Researcher: The target is sarcosine oxidase subunit gamma from Alphaproteobacteria: MRLASLAARGADIDGFRAAVEREFGAALPLRPGRSAHGTTAFVCSGRHQWLVVGGASGELLPRLASCVGESGYVTDLTGSRTVVRISGTRARDGLMKLLPIDLHEDAFCVGSAASTVAVRMPVQIWQTDEGPTYEITASRSYGLSLWKALLAAFAEYGCETVR

The starting binder is a nanobody: QVQLVESGGGLVQAGGSLRLSCAASGRTFILFTMGWFRQAPGKEREFVAAIGLDGGSTYYADSVKGRFTISRDNAKNTVYLQMNSLKPEDTAVYYCAAANQLFPSPDADDYDYWGQGTQVTVSS

Here is the predicted structure of the unmutated complex.
């Protein structure tokens, strides 16, 4: 898995969006949300900035950089952020013990994304499928603390950890 | 709603150092990217430095890179700007700013909350 940040530079956000959408086939969300096409997903992380999730191939960063040129910023985050995937019928229940947001399906669905706190750790979370599956990201410096908090939240349900 | 109050400005000789502080109150501080901007008389406001939510992502203007360090203390709801090797061209009013976003930005339009500023004067 490759992870990058993408941010627009300058005033022409519509042109920037069009260029990225043309290259990757996925819309850049302008509000909290996730959009994906193929192996690439874009998650709104603020005003005119996104987290970009790609496959393991390593082509993500060069494609982004070539696509936006001087109209944006691209930064490799693969080594600086932890991403944890949580899946299963009890995923929503466990996550709502940890996060102060409503993850019920009428408030949070596939394509939804939010910025929130886990305990005192800033995290971003998004839903990728109807299993449901969620992905949570935090700074690598919080990696162990986030992992422990997740295990504690899911203790009553049990969970299987995989690499 | 976030309120920002800068402190630590003053008069310093060229080559000296100064540390600015910005105390934040209101909404949850740890969810904001924090930035420093400055404005010299007769000039446009310019970006100085910014720091993301976790303190790991930083971005500096080329003119201050290597001399200035931005940091944050989430327990105290405070962001700092350590300014070393100061030059007369660093003379300006320094503003603290906050944005509800994950990563630092050099664009002032991305910041929703601003302090009133603190004067830094570097004499030759």
């Amino acid at each position: 898995m490759r992870l990058a940040s993408l941010a627009a530079r300058g005033a022409d956000i519509d042109g920037f969006r069009a260029a990225v959408e043309r290259e990757f086939g996925a819309a850049l969300p302008l509000r909290p949300g996730r959009s994906a096409h193929g192996t690439t997903a874009f998650v709104c992380s603020g005003r005119h900035q996104w987290l970009v999730v790609g496959g393991a191939s390593g082509e993500l960063l060069p494609r982004l950089a070539s696509c936006v040129g001087e109209s944006g910023y691209v930064t490799d985050l693969t080594g600086s952020r932890t991403v944890v995937r949580i899946s299963g019928t009890r995923a929503r229940d466990g996550l709502m013990k940890l996060l102060p947001i409503d993850l019920h399906e009428d408030a949070f669905c596939v394509g939804s994304a939010a910025s929130t706190v886990a305990v005192r750790m800033p995290v971003q979370i998004w839903q990728t499928d109807e299993g449901p599956t969620y992905e949570i990201t935090a700074s690598r410096s919080y990696g162990l603390s986030l992992w422990k908090a997740l295990l504690a939240a899911f203790a009553e349900y049990g969970c299987e950890t995989v690499r | 709603q976030v309120q920002l109050v800068e402190s630590g400005g003053g008069l310093v000789q060229a080559g000296g150092s100064l540390r600015l502080s910005c105390a934040a109150s209101g909404r949850t501080f740890i969810l904001f990217t924090m930035g420093w901007f400055r404005q010299a008389p007769g000039k446009e406001r310019e970006f100085v430095a910014a720091i993301g939510l976790d303190g790991g992502s930083t971005y500096y203007a080329d003119s201050v890179k290597g001399r200035f360090t931005i940091s944050r203390d989430n327990a105290k709801n405070t962001v700092y700007l350590q300014m070393n090797s100061l030059k007369p061209e660093d003379t300006a009013v320094y503003y603290c700013a906050a944005a509800n976003q994950l990563f630092p930005s050099p664009d002032a339009d991305d910041y929703d909350y601003w302090g009133q500023g603190t004067q830094v004067t570097v004499s030759s």

How does it sit?

Modeller: Every structure and binding outcome here comes from computation rather than measurement. Numbering runs sequentially along each chain, without an antibody scheme.

In the binder's CDR1, Ile30 rests against target Val117 and Arg120, and Leu31 against target Thr116, Val117 and Pro122. Leu53 of CDR2 meets that proline too. In CDR3, Gln101 lies against target Gln49. Binder Leu102 makes a main-chain hydrogen bond with target Ser45, nestling among that serine, Leu51, Arg81 and Gln124. Binder Phe103 covers target Ser5, Gln49, Leu51 and Leu77, its backbone hydrogen-bonding to Gln49.

Researcher: What does Asp54 to Gln do in the binder's CDR2?

Modeller: Predicted binding is greatly reduced. Asp54 only brushes target Arg81 and Ser139, yet the variant has no reliable placement. A negative charge near the arginine may matter more than that light contact suggests.

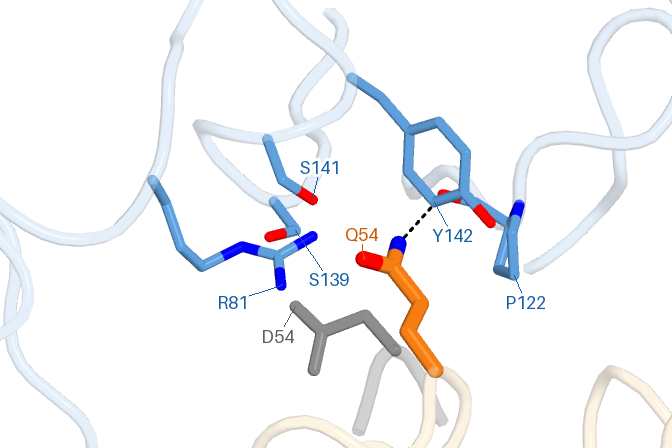
Asp54 to Gln near target Arg81 and Ser139, with the old side chain gray, the new one orange and target residues blue. Throughout, dashed lines are the polar contacts of just the one model drawn; the text goes by what most predictions agree on, which may be fewer bonds.

Researcher: And Leu102 to Asn with Phe103 to His, in CDR3?

Modeller: That design ranks far lower, and its position on the target is uncertain. Both original side chains lie against target Leu51, so polar replacements probably suit this hydrophobic patch poorly, though their effects cannot be separated.

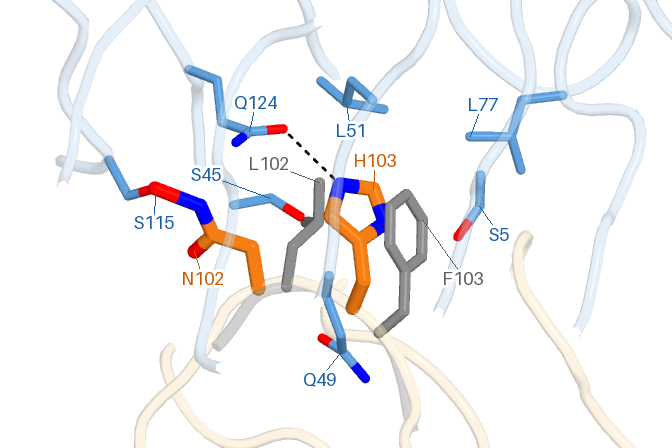
Leu102 to Asn and Phe103 to His, with target Ser45, Gln49, Leu51 and Leu77.

Researcher: What about Leu102 to Arg with Asp109 to Ser, also in CDR3?

Modeller: It is a much poorer predicted binder, without a convincing pose. Arginine would bring positive charge to where the leucine touches target Arg81, while serine removes a negative charge that grazes target Arg47. Either could hurt.

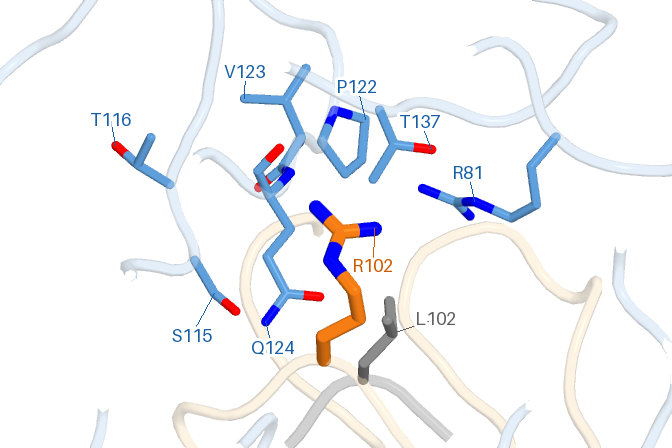
Leu102 to Arg, with target Arg81, Pro122 and Gln124.

Researcher: How does Leu31 to Phe fare in CDR1?

Modeller: It is predicted to bind far more weakly. Leucine fits against target Thr116, Val117 and Pro122, whereas the variant cannot be placed with confidence. Both residues are hydrophobic, so I suspect the ring's size or shape.

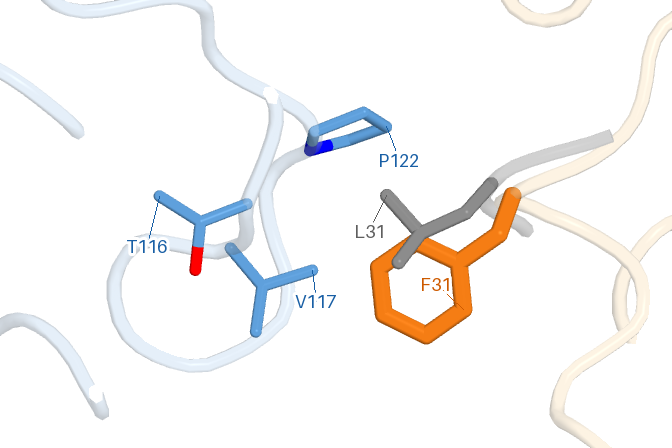
Leu31 to Phe beside target Thr116, Val117 and Pro122.

Researcher: The next step pairs Asp54 to Gly with Pro106 to Val.

Modeller: Predicted binding is sharply reduced, and no dependable pose emerges. The charge near target Arg81 is again removed. Binder Pro106 has no lasting target contact but might shape CDR3, so either substitution could be responsible.

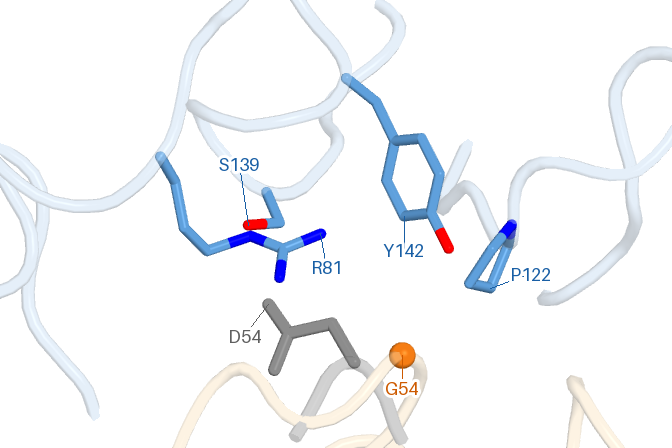
Asp54 to Gly, with target Arg81 and Ser139.

Researcher: What happens with Leu53 to Val in CDR2?

Modeller: It ranks higher and replaces the starting design as the incumbent. Valine keeps leucine's contact with target Pro122. Binder Asp54 now forms a salt bridge with target Arg81, while binder Leu102 loses its contact with that arginine. The shorter side chain may let CDR2 settle closer.

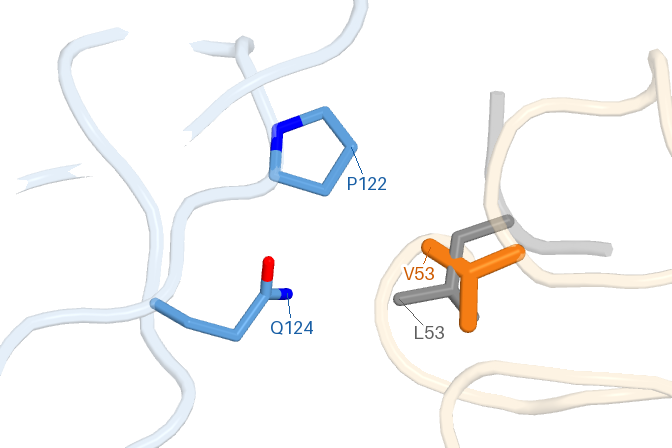
Leu53 to Val beside target Pro122 and Gln124.

Researcher: On that incumbent, what of Asn100 to Asp with Leu102 to Ile, in CDR3?

Modeller: The pair ranks far lower, with no trustworthy placement. Asn100 only skims target Gly46, but Leu102 both fits against the target and hydrogen-bonds through its backbone to target Ser45 and Gln49. Isoleucine branches closer to the backbone and might disturb those bonds, or the new charge at 100 may be unwelcome.

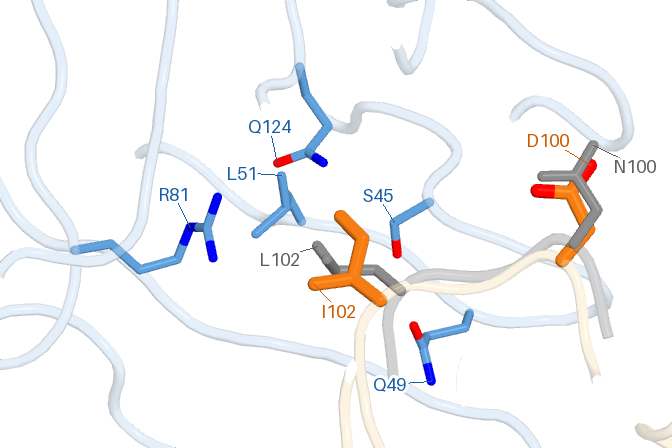
Asn100 to Asp and Leu102 to Ile, with target Ser45, Gln49 and Leu51.

Researcher: And Asp107 to Gln, further along CDR3?

Modeller: Predicted binding is essentially unchanged, so the incumbent stays. Aspartate has no persistent partner on the target, whereas glutamine hydrogen-bonds to the backbone of target Ala8 and Gly10. Binder Ile30 also gains contact with target Pro122, but binder Asp110 loses its salt bridge to target Arg47. These changes may cancel.

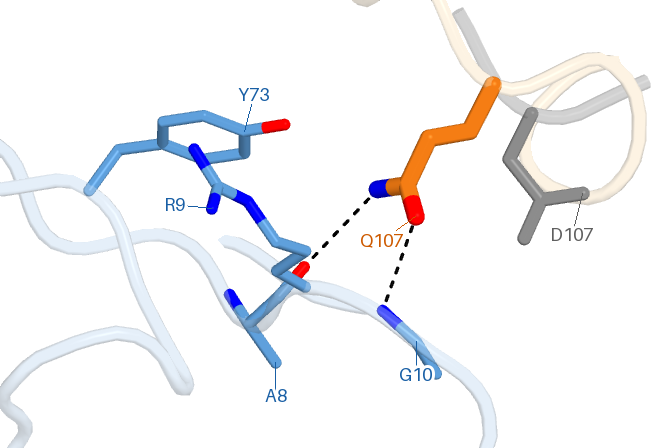
Asp107 to Gln, with target Ala8, Arg9 and Gly10.

Researcher: Suppose Asp107 to Gln comes with Thr28 to Pro and Phe103 to Met?

Modeller: Predicted binding is improved, and all three enter the incumbent. Position 28, in CDR1, makes no steady target contact before or after. Flexible, hydrophobic Met103 keeps the contacts with target Ser5, Gln49 and Leu77, though not Leu51, and binder Leu102 regains target Arg81. Binder Gln107 makes the same hydrogen bonds as in the previous step, and the Asp110 salt bridge again goes. Since glutamine alone is neutral, the gain probably involves the proline, the methionine or the combination.

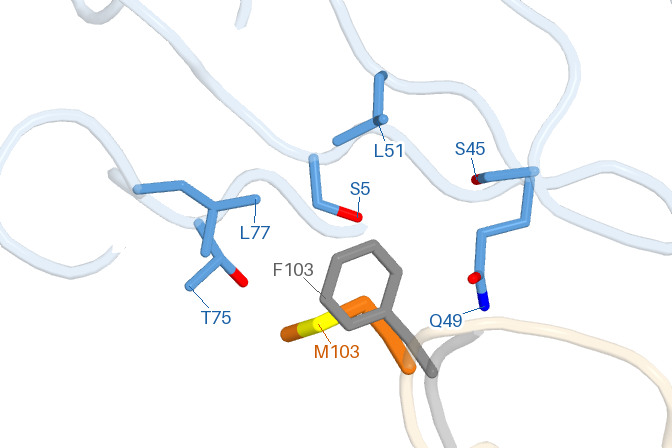
Phe103 to Met, with target Ser5, Gln49, Leu51 and Leu77.

Researcher: What follows from Leu31 to Tyr, Asp54 to Leu and Tyr59 to Arg?

Modeller: A far poorer predicted binder, with no clear pose. It puts a ring at binder position 31 again, removes Asp54's salt bridge to target Arg81, and adds charge where CDR2's Tyr59 grazes target Tyr73. The first two echo earlier losses, but none is isolated here.

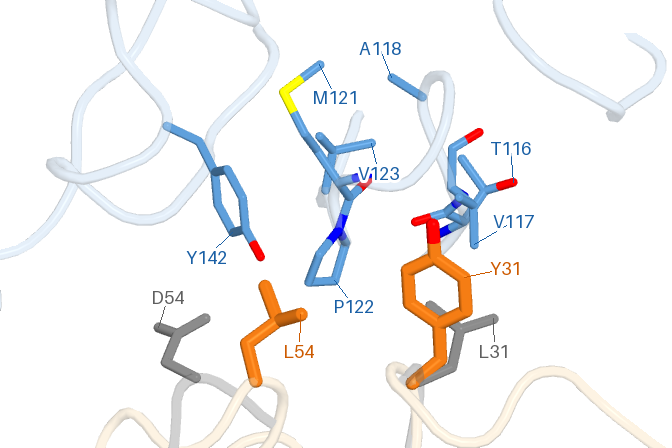
Leu31 to Tyr and Asp54 to Leu laid onto the earlier design's pose, with target Thr116, Val117, Pro122 and Tyr142.

Researcher: How about Gln107 to His?

Modeller: It is predicted to bind more weakly. Glutamine's hydrogen bonds to the backbone of target Ala8 and Gly10 give way to bonding with the backbone of Arg9. The longer, flexible amide seems to match this target loop better than a ring.

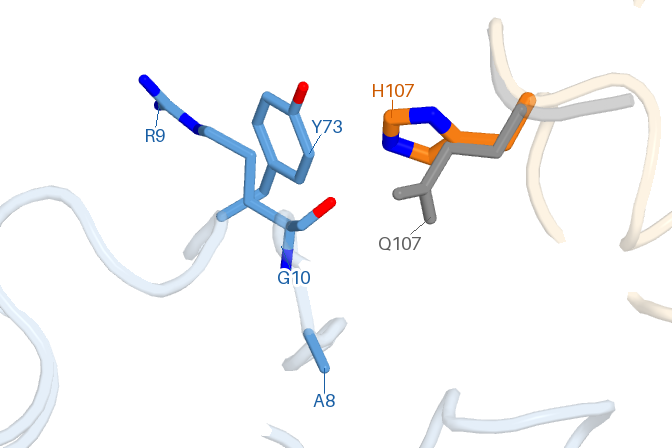
Gln107 to His beside target Ala8, Arg9 and Gly10.

Researcher: And Ile30 to Leu, Gln101 to Phe and Pro104 to Asp together?

Modeller: They rank far lower, and the complex is too uncertain to explain why. In the incumbent, Ile30 touches target Arg120 and Pro122, while Gln101 and, faintly, Pro104 meet target Gln49. Altered shape, bulk or charge could each contribute.

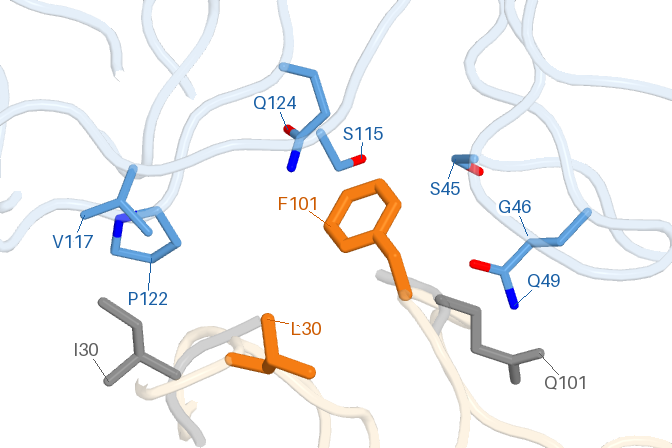
Ile30 to Leu and Gln101 to Phe laid onto the earlier design's pose, with target Gln49, Val117 and Pro122.

Researcher: What does Asn100 to Ile with Gln101 to Ser give?

Modeller: Predicted binding is reduced. Locally little changes: position 100 still only brushes the target, and serine still meets target Gln49. Elsewhere, binder Val53 loses target Pro122, binder Leu102 loses target Gln124, and binder Asp54 loses its salt bridge. The nanobody may shift, at a cost that a new hydrogen bond from its Asp110 to target His48 does not repay.

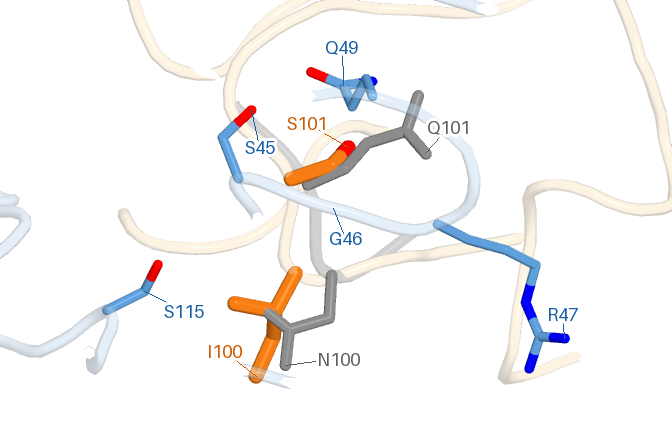
Asn100 to Ile and Gln101 to Ser, with target Ser45, Gly46, Gln49 and Ser115.

Researcher: What about Tyr59 to Trp with Asn100 to Tyr?

Modeller: This design is predicted to bind more tightly and becomes the incumbent. Trp59 rests against target Tyr73, which the tyrosine hardly reaches. Tyr100 hydrogen-bonds to the backbone of target Ser115, whereas asparagine merely skims target Ser45 and Gly46. Both larger side chains seem to close gaps, though neither can take the credit alone.

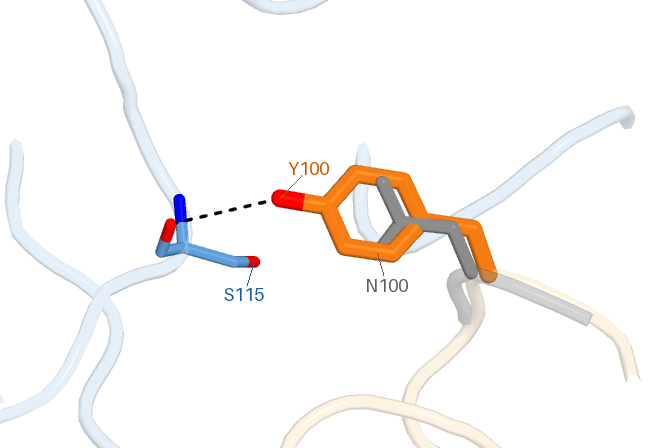
Asn100 to Tyr beside target Ser115.

Researcher: And Ile30 to Thr with Asp54 to Asn?

Modeller: That step ranks far lower, without a reliable pose. Threonine makes the contact with target Pro122 more polar. Binder Asp54 only lightly touches target Arg81 and Ser139 in this incumbent, but asparagine removes its charge. Either change may matter.

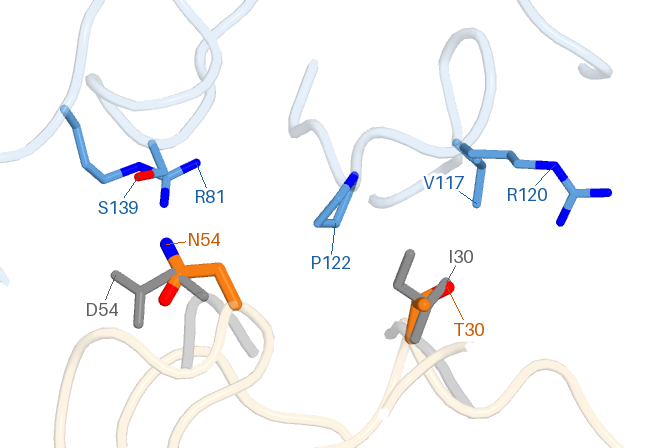
Ile30 to Thr and Asp54 to Asn laid onto the earlier design's pose, with target Arg81, Pro122 and Ser139.

Researcher: Which design is best overall?

Modeller: The one carrying Thr28 to Pro, Leu53 to Val, Tyr59 to Trp, Asn100 to Tyr, Phe103 to Met and Asp107 to Gln. It ranks far higher than the start, with a confidently predicted interface. Its sequence is: QVQLVESGGGLVQAGGSLRLSCAASGRPFILFTMGWFRQAPGKEREFVAAIGVDGGSTWYADSVKGRFTISRDNAKNTVYLQMNSLKPEDTAVYYCAAAYQLMPSPQADDYDYWGQGTQVTVSS

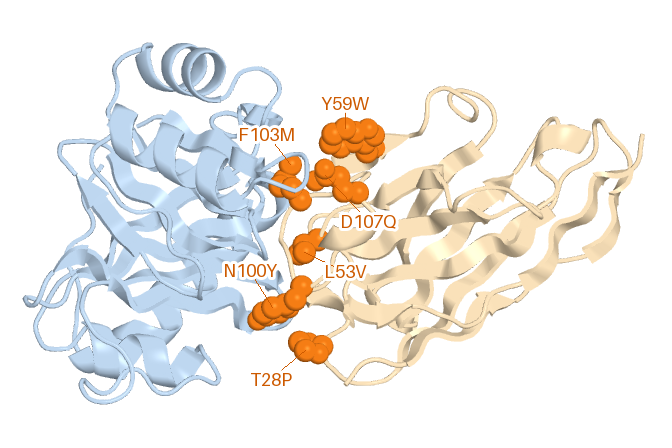
The whole final complex, with the target pale blue, the binder pale orange and side chains that differ from the start as orange spheres.

Researcher: So what does this target want from a binder?

Modeller: The predictions favor aliphatic side chains on and around target Pro122, supplied by binder Ile30, Leu31 and Val53. In CDR3 they favor hydrophobic Leu102 and Met103 against target Leu51 and Leu77, with the binder's backbone bonding to target Ser45 and Gln49. They also favor keeping Asp54's negative charge near target Arg81, since every variant lacking it ranks far lower.

Around that core, the favored design has side chains with reach: Trp59 to target Tyr73, Tyr100 to target Ser115, and Gln107 to the target's Ala8 to Gly10 loop. Binder Gln101 lies against target Gln49, and binder Asp109 and Asp112 engage target Arg47.

The predictions argue against an aromatic ring at binder position 31 and histidine at 107. Replacing binder Ile30, Gln101 or Leu102 also looks risky, although that evidence comes only from combined substitutions.